User: The target is the HicB-like protein from Pasteurellaceae.

Target sequence: MATKQQPNIIYIDHYPAIVSYVPELKMFRGKFLNTTGYCDFIADSVVGLYQEGKISLDEYLADCRENGIVAFEQEKQKTFTLRYDETLSELVTQQAKARGISINHLIIEAIEQHLAQRL

Starting minibinder sequence: GEEELRKIVLKIIKEVLEEEGEEEDKGTTEAARQRRVATAKRKKILIMRRFRSYFRQLQFKPKLDTREEYEIAYKILVAEMGKMLEKAEQ

Co-folded model of the target and the binder:
């Protein structure tokens, strides 16, 4: 059983980093989001987090430029696992087939319709 | 495996500590203790900089497995650097 904590996010040069406490060190770890490589840092203060985070980020971006590496993962689509029982699965499949669209398209359309509704 | 990652982490720590010198403040005052703790924290920051630089140099493109190995190595690093803080607080 896993327990998740809400991460704290800070921005360094407009790039978001998740900050978490590291009890063993009595320090904080920052990790920049959505990087293709390792862009993390540690510090024991807020000022230190911004200082060490900027050092890590500047070095990382320079490394990416020098090596022809795209620094951030390109986001195209989000995926997740949807689990539902066989009865619902049969109905979804039947409706998707009847309309000539994919199951994925049908589900997205249903979500969009739900979100477009106002209370 | 993890044993190989541990050897790498310990080598990085050793190299940074040798570069920084090992003159310990052995005083028993609270001021001496505070200086030892501050020195240990500074050394941990320097070790972290070297640690990520080492793994960045091995990386051509991030892969799920490679990132998993980085986090395993980071956990080992935290454990070893935690020992440094405990010693400094004594």

Advisor: All structures and changes in binding discussed here are computed predictions, unconfirmed by measurement.

User: What does K44M+R67K+V78A do to the starting binder?

Advisor: It is predicted to boost binding, and this variant becomes the reference. In the binder's second helix, M44 still rests against target L25 and M27 but lacks the lysine's hydrogen bond to the L25 backbone. In the third helix, K67 trades a hydrogen bond to the target's T35 backbone for a salt bridge with target E73, while A78 only grazes a patch that valine covered. The new charge pair may help, but no replacement can be credited separately.

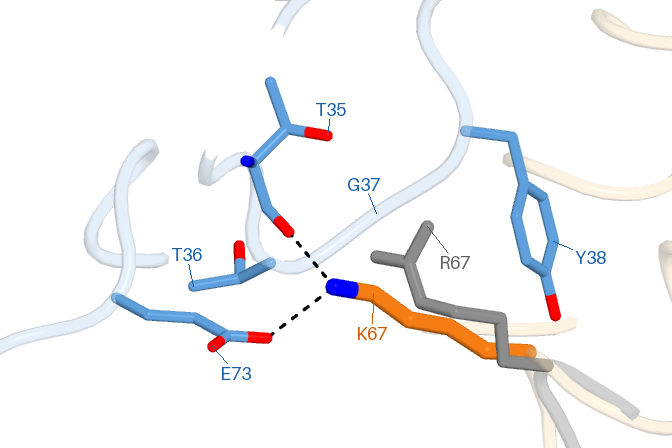
Binder R67K is shown near target T35, Y38 and E73, with the old side chain gray, the new one orange and target residues blue. The close-ups each come from a single predicted structure, whose polar contacts are dashed; the text follows the consensus of the predictions, so the two can differ.

User: What about R49P+A78F+M81Y on that reference?

Advisor: This variant is far inferior by the score. Binder F78 reaches target V22, L25, R29 and I42, and Y81 keeps the methionine's contact with target L25. However, P49 gives up the salt bridge to target E52 and puts a proline inside the second helix. Proline cannot donate a backbone hydrogen bond, so a strained helix may add to the cost of the lost pair.

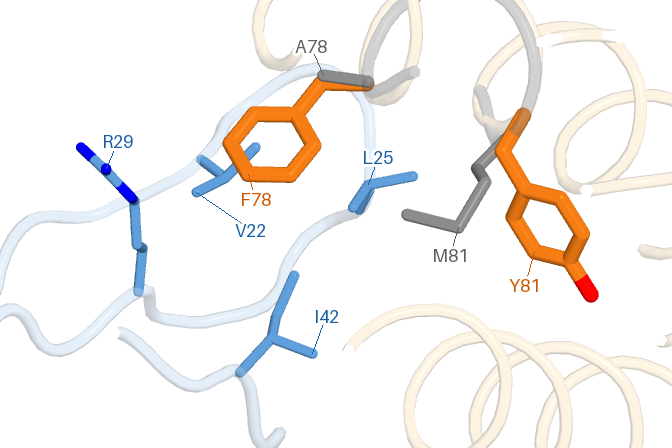
Binder A78F and M81Y appear with target V22, L25, R29 and I42.

User: How does F60N+Y74Q+E89W fare?

Advisor: It is predicted to be harmless, with no gain, so the reference stays. Binder F60 lies against target D63, N67 and I69, whereas asparagine only brushes N67. Binder Q74 leans on target R29 as the tyrosine does, and W89 drops the salt bridge to target K26. These aromatic rings and that charge pair appear dispensable, at least in this combination.

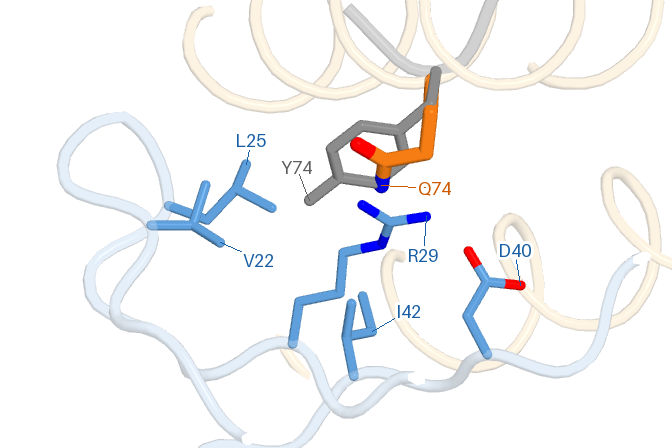
Binder Y74Q is drawn among target V22, L25, R29, D40 and I42.

User: And M48F alone?

Advisor: Predicted binding is essentially unchanged, and M48 is retained. Both side chains sit against target D40, F41 and I42 from the binder's second helix. The site seems to accept either a flexible hydrophobic chain or a ring, with no reward for the extra bulk.

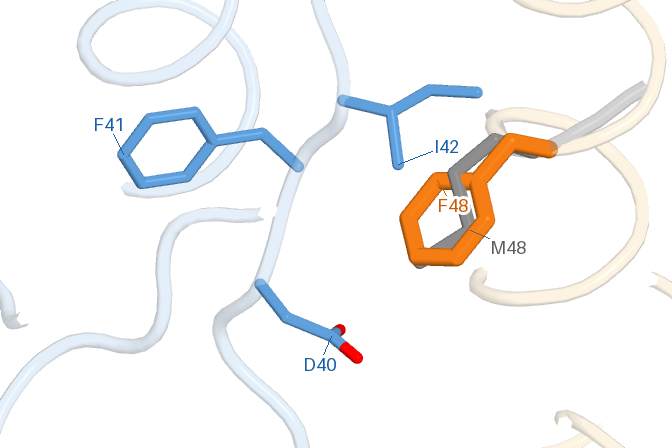
Binder M48F is shown beside target D40, F41 and I42.

User: What if it comes as M48F+K67S+E71S?

Advisor: The variant is again level with the reference by the score and is not kept. Binder F48 covers the same patch. S67 loses the salt bridge to target E73, though its backbone hydrogen-bonds to target Y38, and S71 loses the bridges to target R29 and K31. Neither charged position looks essential, which weakens the idea that the K67 bridge explains the earlier gain.

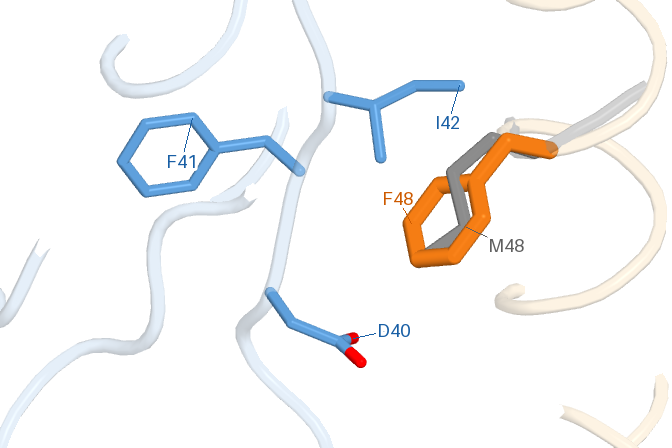
Binder M48F, in the triple variant, appears with target D40, F41 and I42.

User: What does P62N do?

Advisor: This replacement is predicted to be helpful, and it joins the reference. Position 62, at the end of the binder's second helix, makes no lasting target contact as either residue. Nearby, though, binder Q57 gains a hydrogen bond to target D63, and binder F60 gains contact with target C64. Removing the rigid proline may let this end of the helix settle against the target.

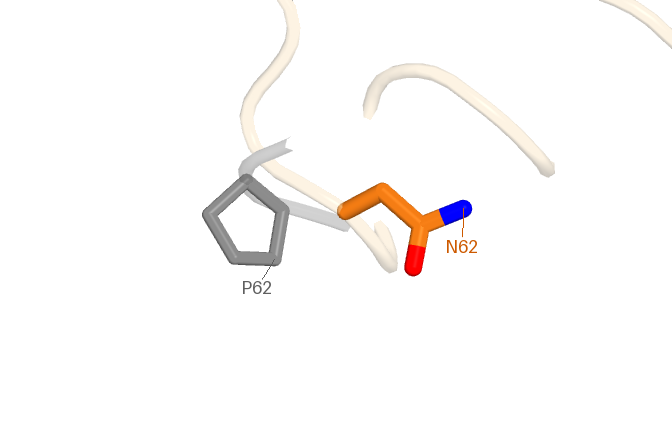
Binder P62N is shown with no target residue close enough to draw.

User: How does R52W+Q59F+Y70L compare with the updated reference?

Advisor: It is predicted to diminish binding. Binder R52 hydrogen-bonds to the target's D40 backbone and to S56, and forms a salt bridge with target E59. Tryptophan substitutes only packing against target Y38 and D40. Binder F59 loses the glutamine's hydrogen bond to the target's T36 backbone, and L70 loses the tyrosine's bond to target D40. Stripping out so many polar interactions probably hurts, though the blame cannot be divided.

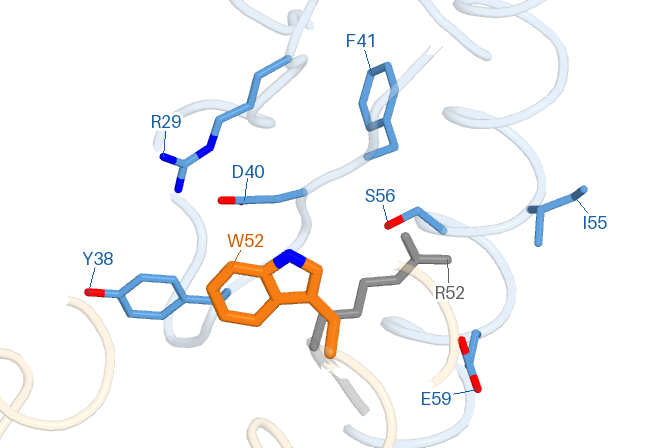
Binder R52W is drawn with nearby target residues, including Y38, D40, S56 and E59.

User: What happens with I45Y+R52Y+Q59I?

Advisor: The variant is predicted to be very harmful. Binder Y45 keeps the isoleucine's contacts, reaches target A43 and hydrogen-bonds to target D44. Binder Y52 hydrogen-bonds to target S56 and E59, but supplies neither a positive charge nor the bond to the D40 backbone. Binder I59 still meets target Y38 but cannot bond to T36. Polar contacts from binder K41, Q57 and K67 also disappear, suggesting a disturbed fit across the interface.

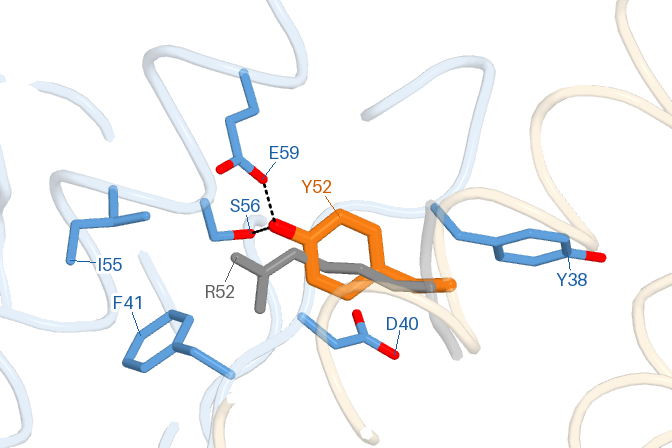
Binder R52Y appears near target Y38, D40, S56 and E59.

User: What is the effect of E71H?

Advisor: It is predicted to be neutral, so the glutamate stays. Histidine loses the salt bridges from the binder's third helix to target R29 and K31 and finds no stable partner. This agrees with the variant containing E71S. Perhaps water solvates these charges about as well as they satisfy each other.

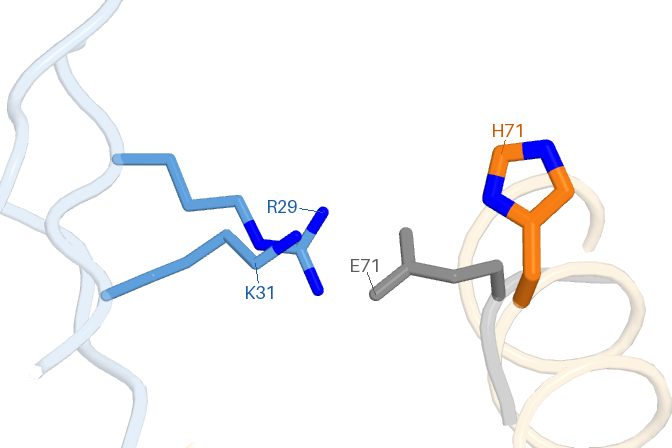
Binder E71H is shown with target R29 and K31.

User: How about R49F+A78G+M81K?

Advisor: By the score, it is inferior to the reference. Binder F49 lies against target I55 and E59 instead of pairing with target E52. G78 has only a faint contact with target L25, and K81 still touches that leucine but brings a charge beside it. The lost bridge may matter, as may glycine's tendency to loosen a helix.

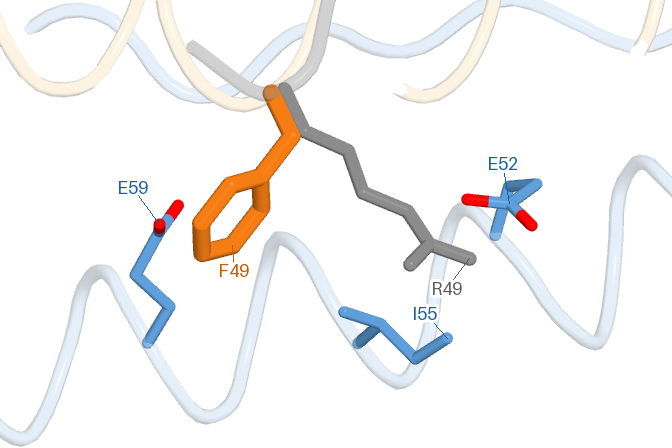
Binder R49F is drawn beside target E52, I55 and E59.

User: And R49F+Q59F+G82L?

Advisor: This combination is predicted to diminish binding sharply. Binder F49 again forfeits the bridge to target E52. Binder F59 spreads over target T36, G37 and Y38 without the glutamine's backbone hydrogen bond, and L82 presses against target E24, which glycine hardly reaches. Nonpolar bulk seems a poor substitute for polar pairing at binder positions 49 and 59, although neither is changed alone.

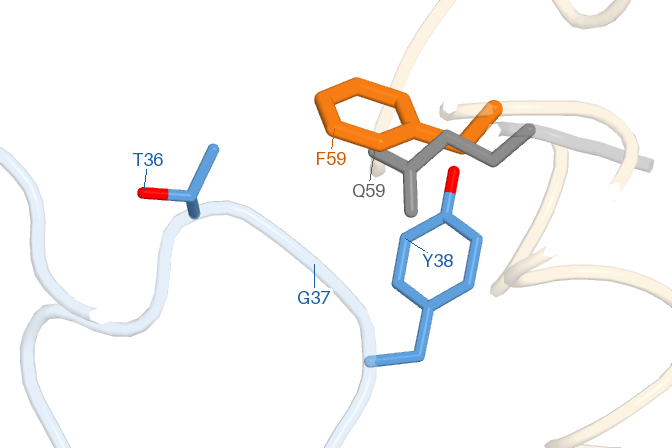
Binder Q59F appears against target T36, G37 and Y38.

User: What does R56Q change?

Advisor: The replacement is predicted to be harmless but no improvement, and it is not adopted. Binder Q56 loses the arginine's salt bridges to target E59 and D63. It keeps the hydrogen bond to the target's Y38 backbone and the contact with target Y60, and also meets G37. Those retained interactions apparently suffice without a positive charge.

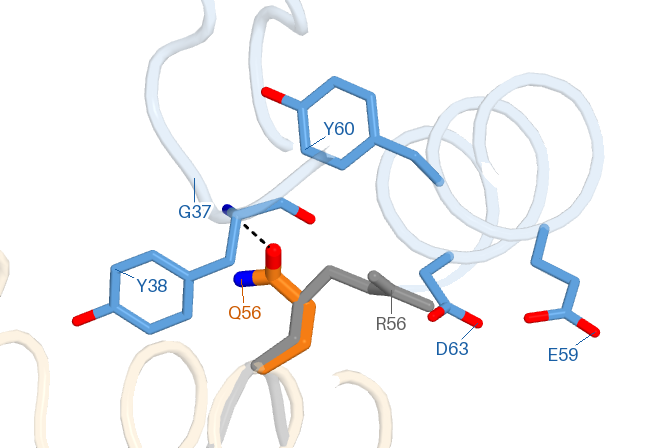
Binder R56Q is shown with target G37, Y38, E59, Y60 and D63.

User: What about F55M?

Advisor: It scores about the same as the reference, which keeps F55. Methionine rests on target Y38 just as phenylalanine does, so an aromatic partner seems unnecessary. Binder Q57 loses its hydrogen bond to target D63 at no evident cost, so that bond alone is unlikely to explain the benefit of P62N.

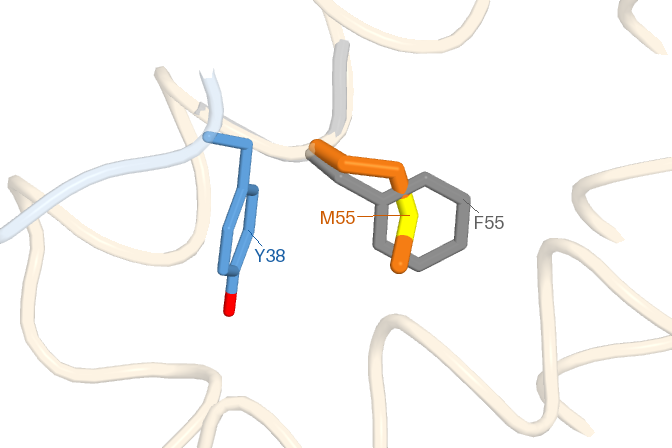
Binder F55M is drawn next to target Y38.

User: How does F55W+R56Y+T66F turn out?

Advisor: It is predicted to be harmful. All three new rings contact target Y38. Binder Y56 still bonds to that residue's backbone but loses its salt bridges, a loss that R56Q tolerates. In the binder's loop, F66 loses the threonine's hydrogen bonds to target Y38, and binder Q59 lets go of target T36 and Y38. Crowding around the target tyrosine may displace its polar partners.

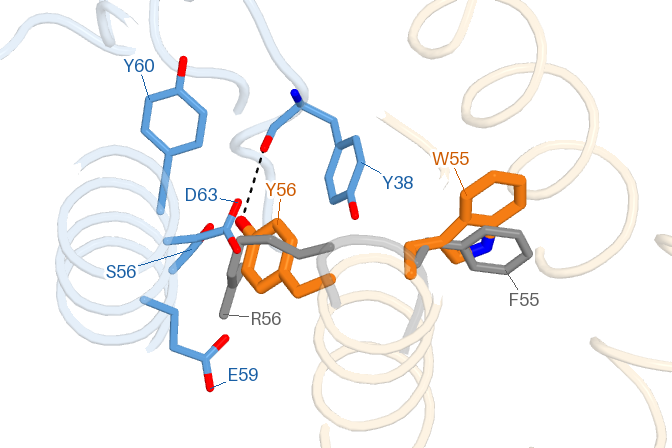
Binder R56Y and F55W appear near target Y38, S56, E59, Y60 and D63, with the old binder laid onto the new pose.

User: What comes of R52D+K67Y+L85W?

Advisor: Binding is predicted to diminish. Binder D52 keeps a hydrogen bond to the target's D40 backbone, but loses the links to target S56 and E59 and puts a negative charge near D40. Binder E71 also ends up close to that aspartate. Binder Y67 trades its bonds to target T35 and E73 for one to K31 and contact with Y38, while W85 keeps target K26 but leaves L25. Repulsion and the missing arginine are plausible causes.

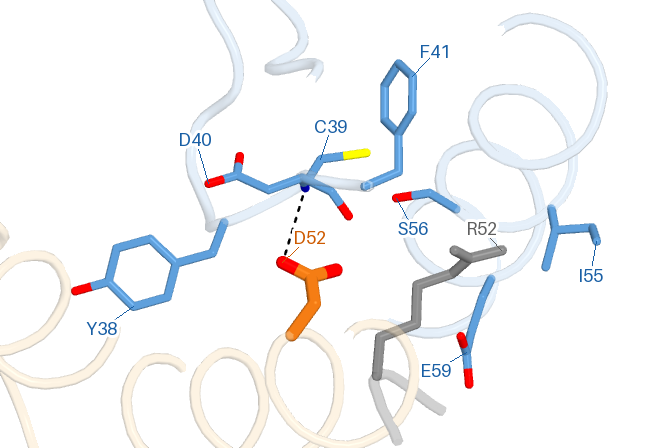
Binder R52D is shown near target C39, D40, S56 and E59.

User: And A78L?

Advisor: It is neither superior nor inferior by the score, so alanine stays. Leucine extends from the binder's third helix to target V22 and L25, where alanine only skims E24 and L25. There is evidently room for a larger hydrophobic group, but filling it brings no predicted benefit.

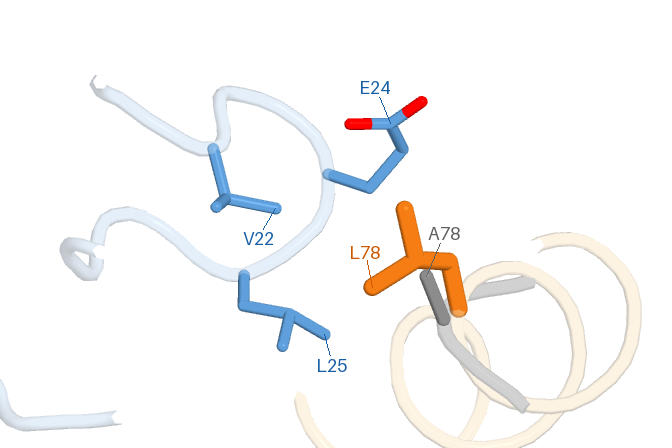
Binder A78L appears with target V22, E24 and L25.

User: Which design is best overall?

Advisor: The reference carrying K44M+P62N+R67K+V78A is far superior to the start by the score, and its interface is predicted with confidence.

Its sequence is: GEEELRKIVLKIIKEVLEEEGEEEDKGTTEAARQRRVATAKRKMILIMRRFRSYFRQLQFKNKLDTKEEYEIAYKILAAEMGKMLEKAEQ

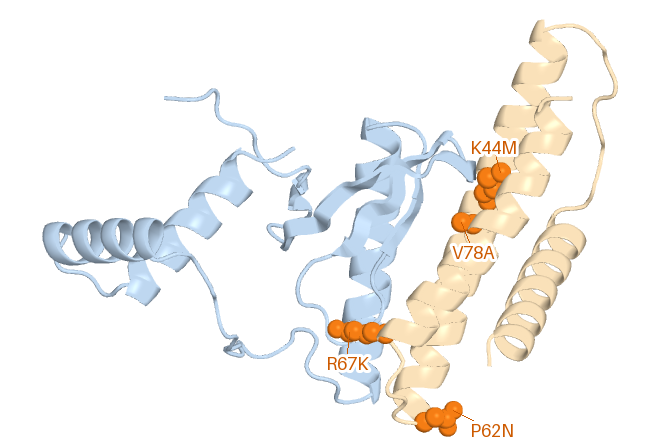
The whole final complex shows the target in pale blue, the binder in pale orange and the side chains that differ from the start as orange spheres.

User: What does this target want from a binder?

Advisor: The predictions favor a helix that offers polar partners to an acidic surface: binder R49 for target E52, binder R52 for target D40, S56 and E59, and binder Q59 for the target's T36 backbone. Every variant replacing one of these fares worse, though always alongside other replacements. Binder T66 and Y70, which hydrogen-bond to target Y38 and D40, seem worth keeping on thinner evidence.

Hydrophobic side chains at binder positions 44, 45, 48, 55 and 81 cover target L25, M27, Y38 and I42, with methionine or phenylalanine serving at 48 and 55. Position 56 takes arginine or glutamine, and asparagine is favored over proline at 62. Positions 60, 67, 71, 74, 78 and 89 look more forgiving.

The predictions argue against proline within the second helix, negative charge near target D40, several large rings crowded around target Y38, and trading the central polar contacts for hydrophobic bulk.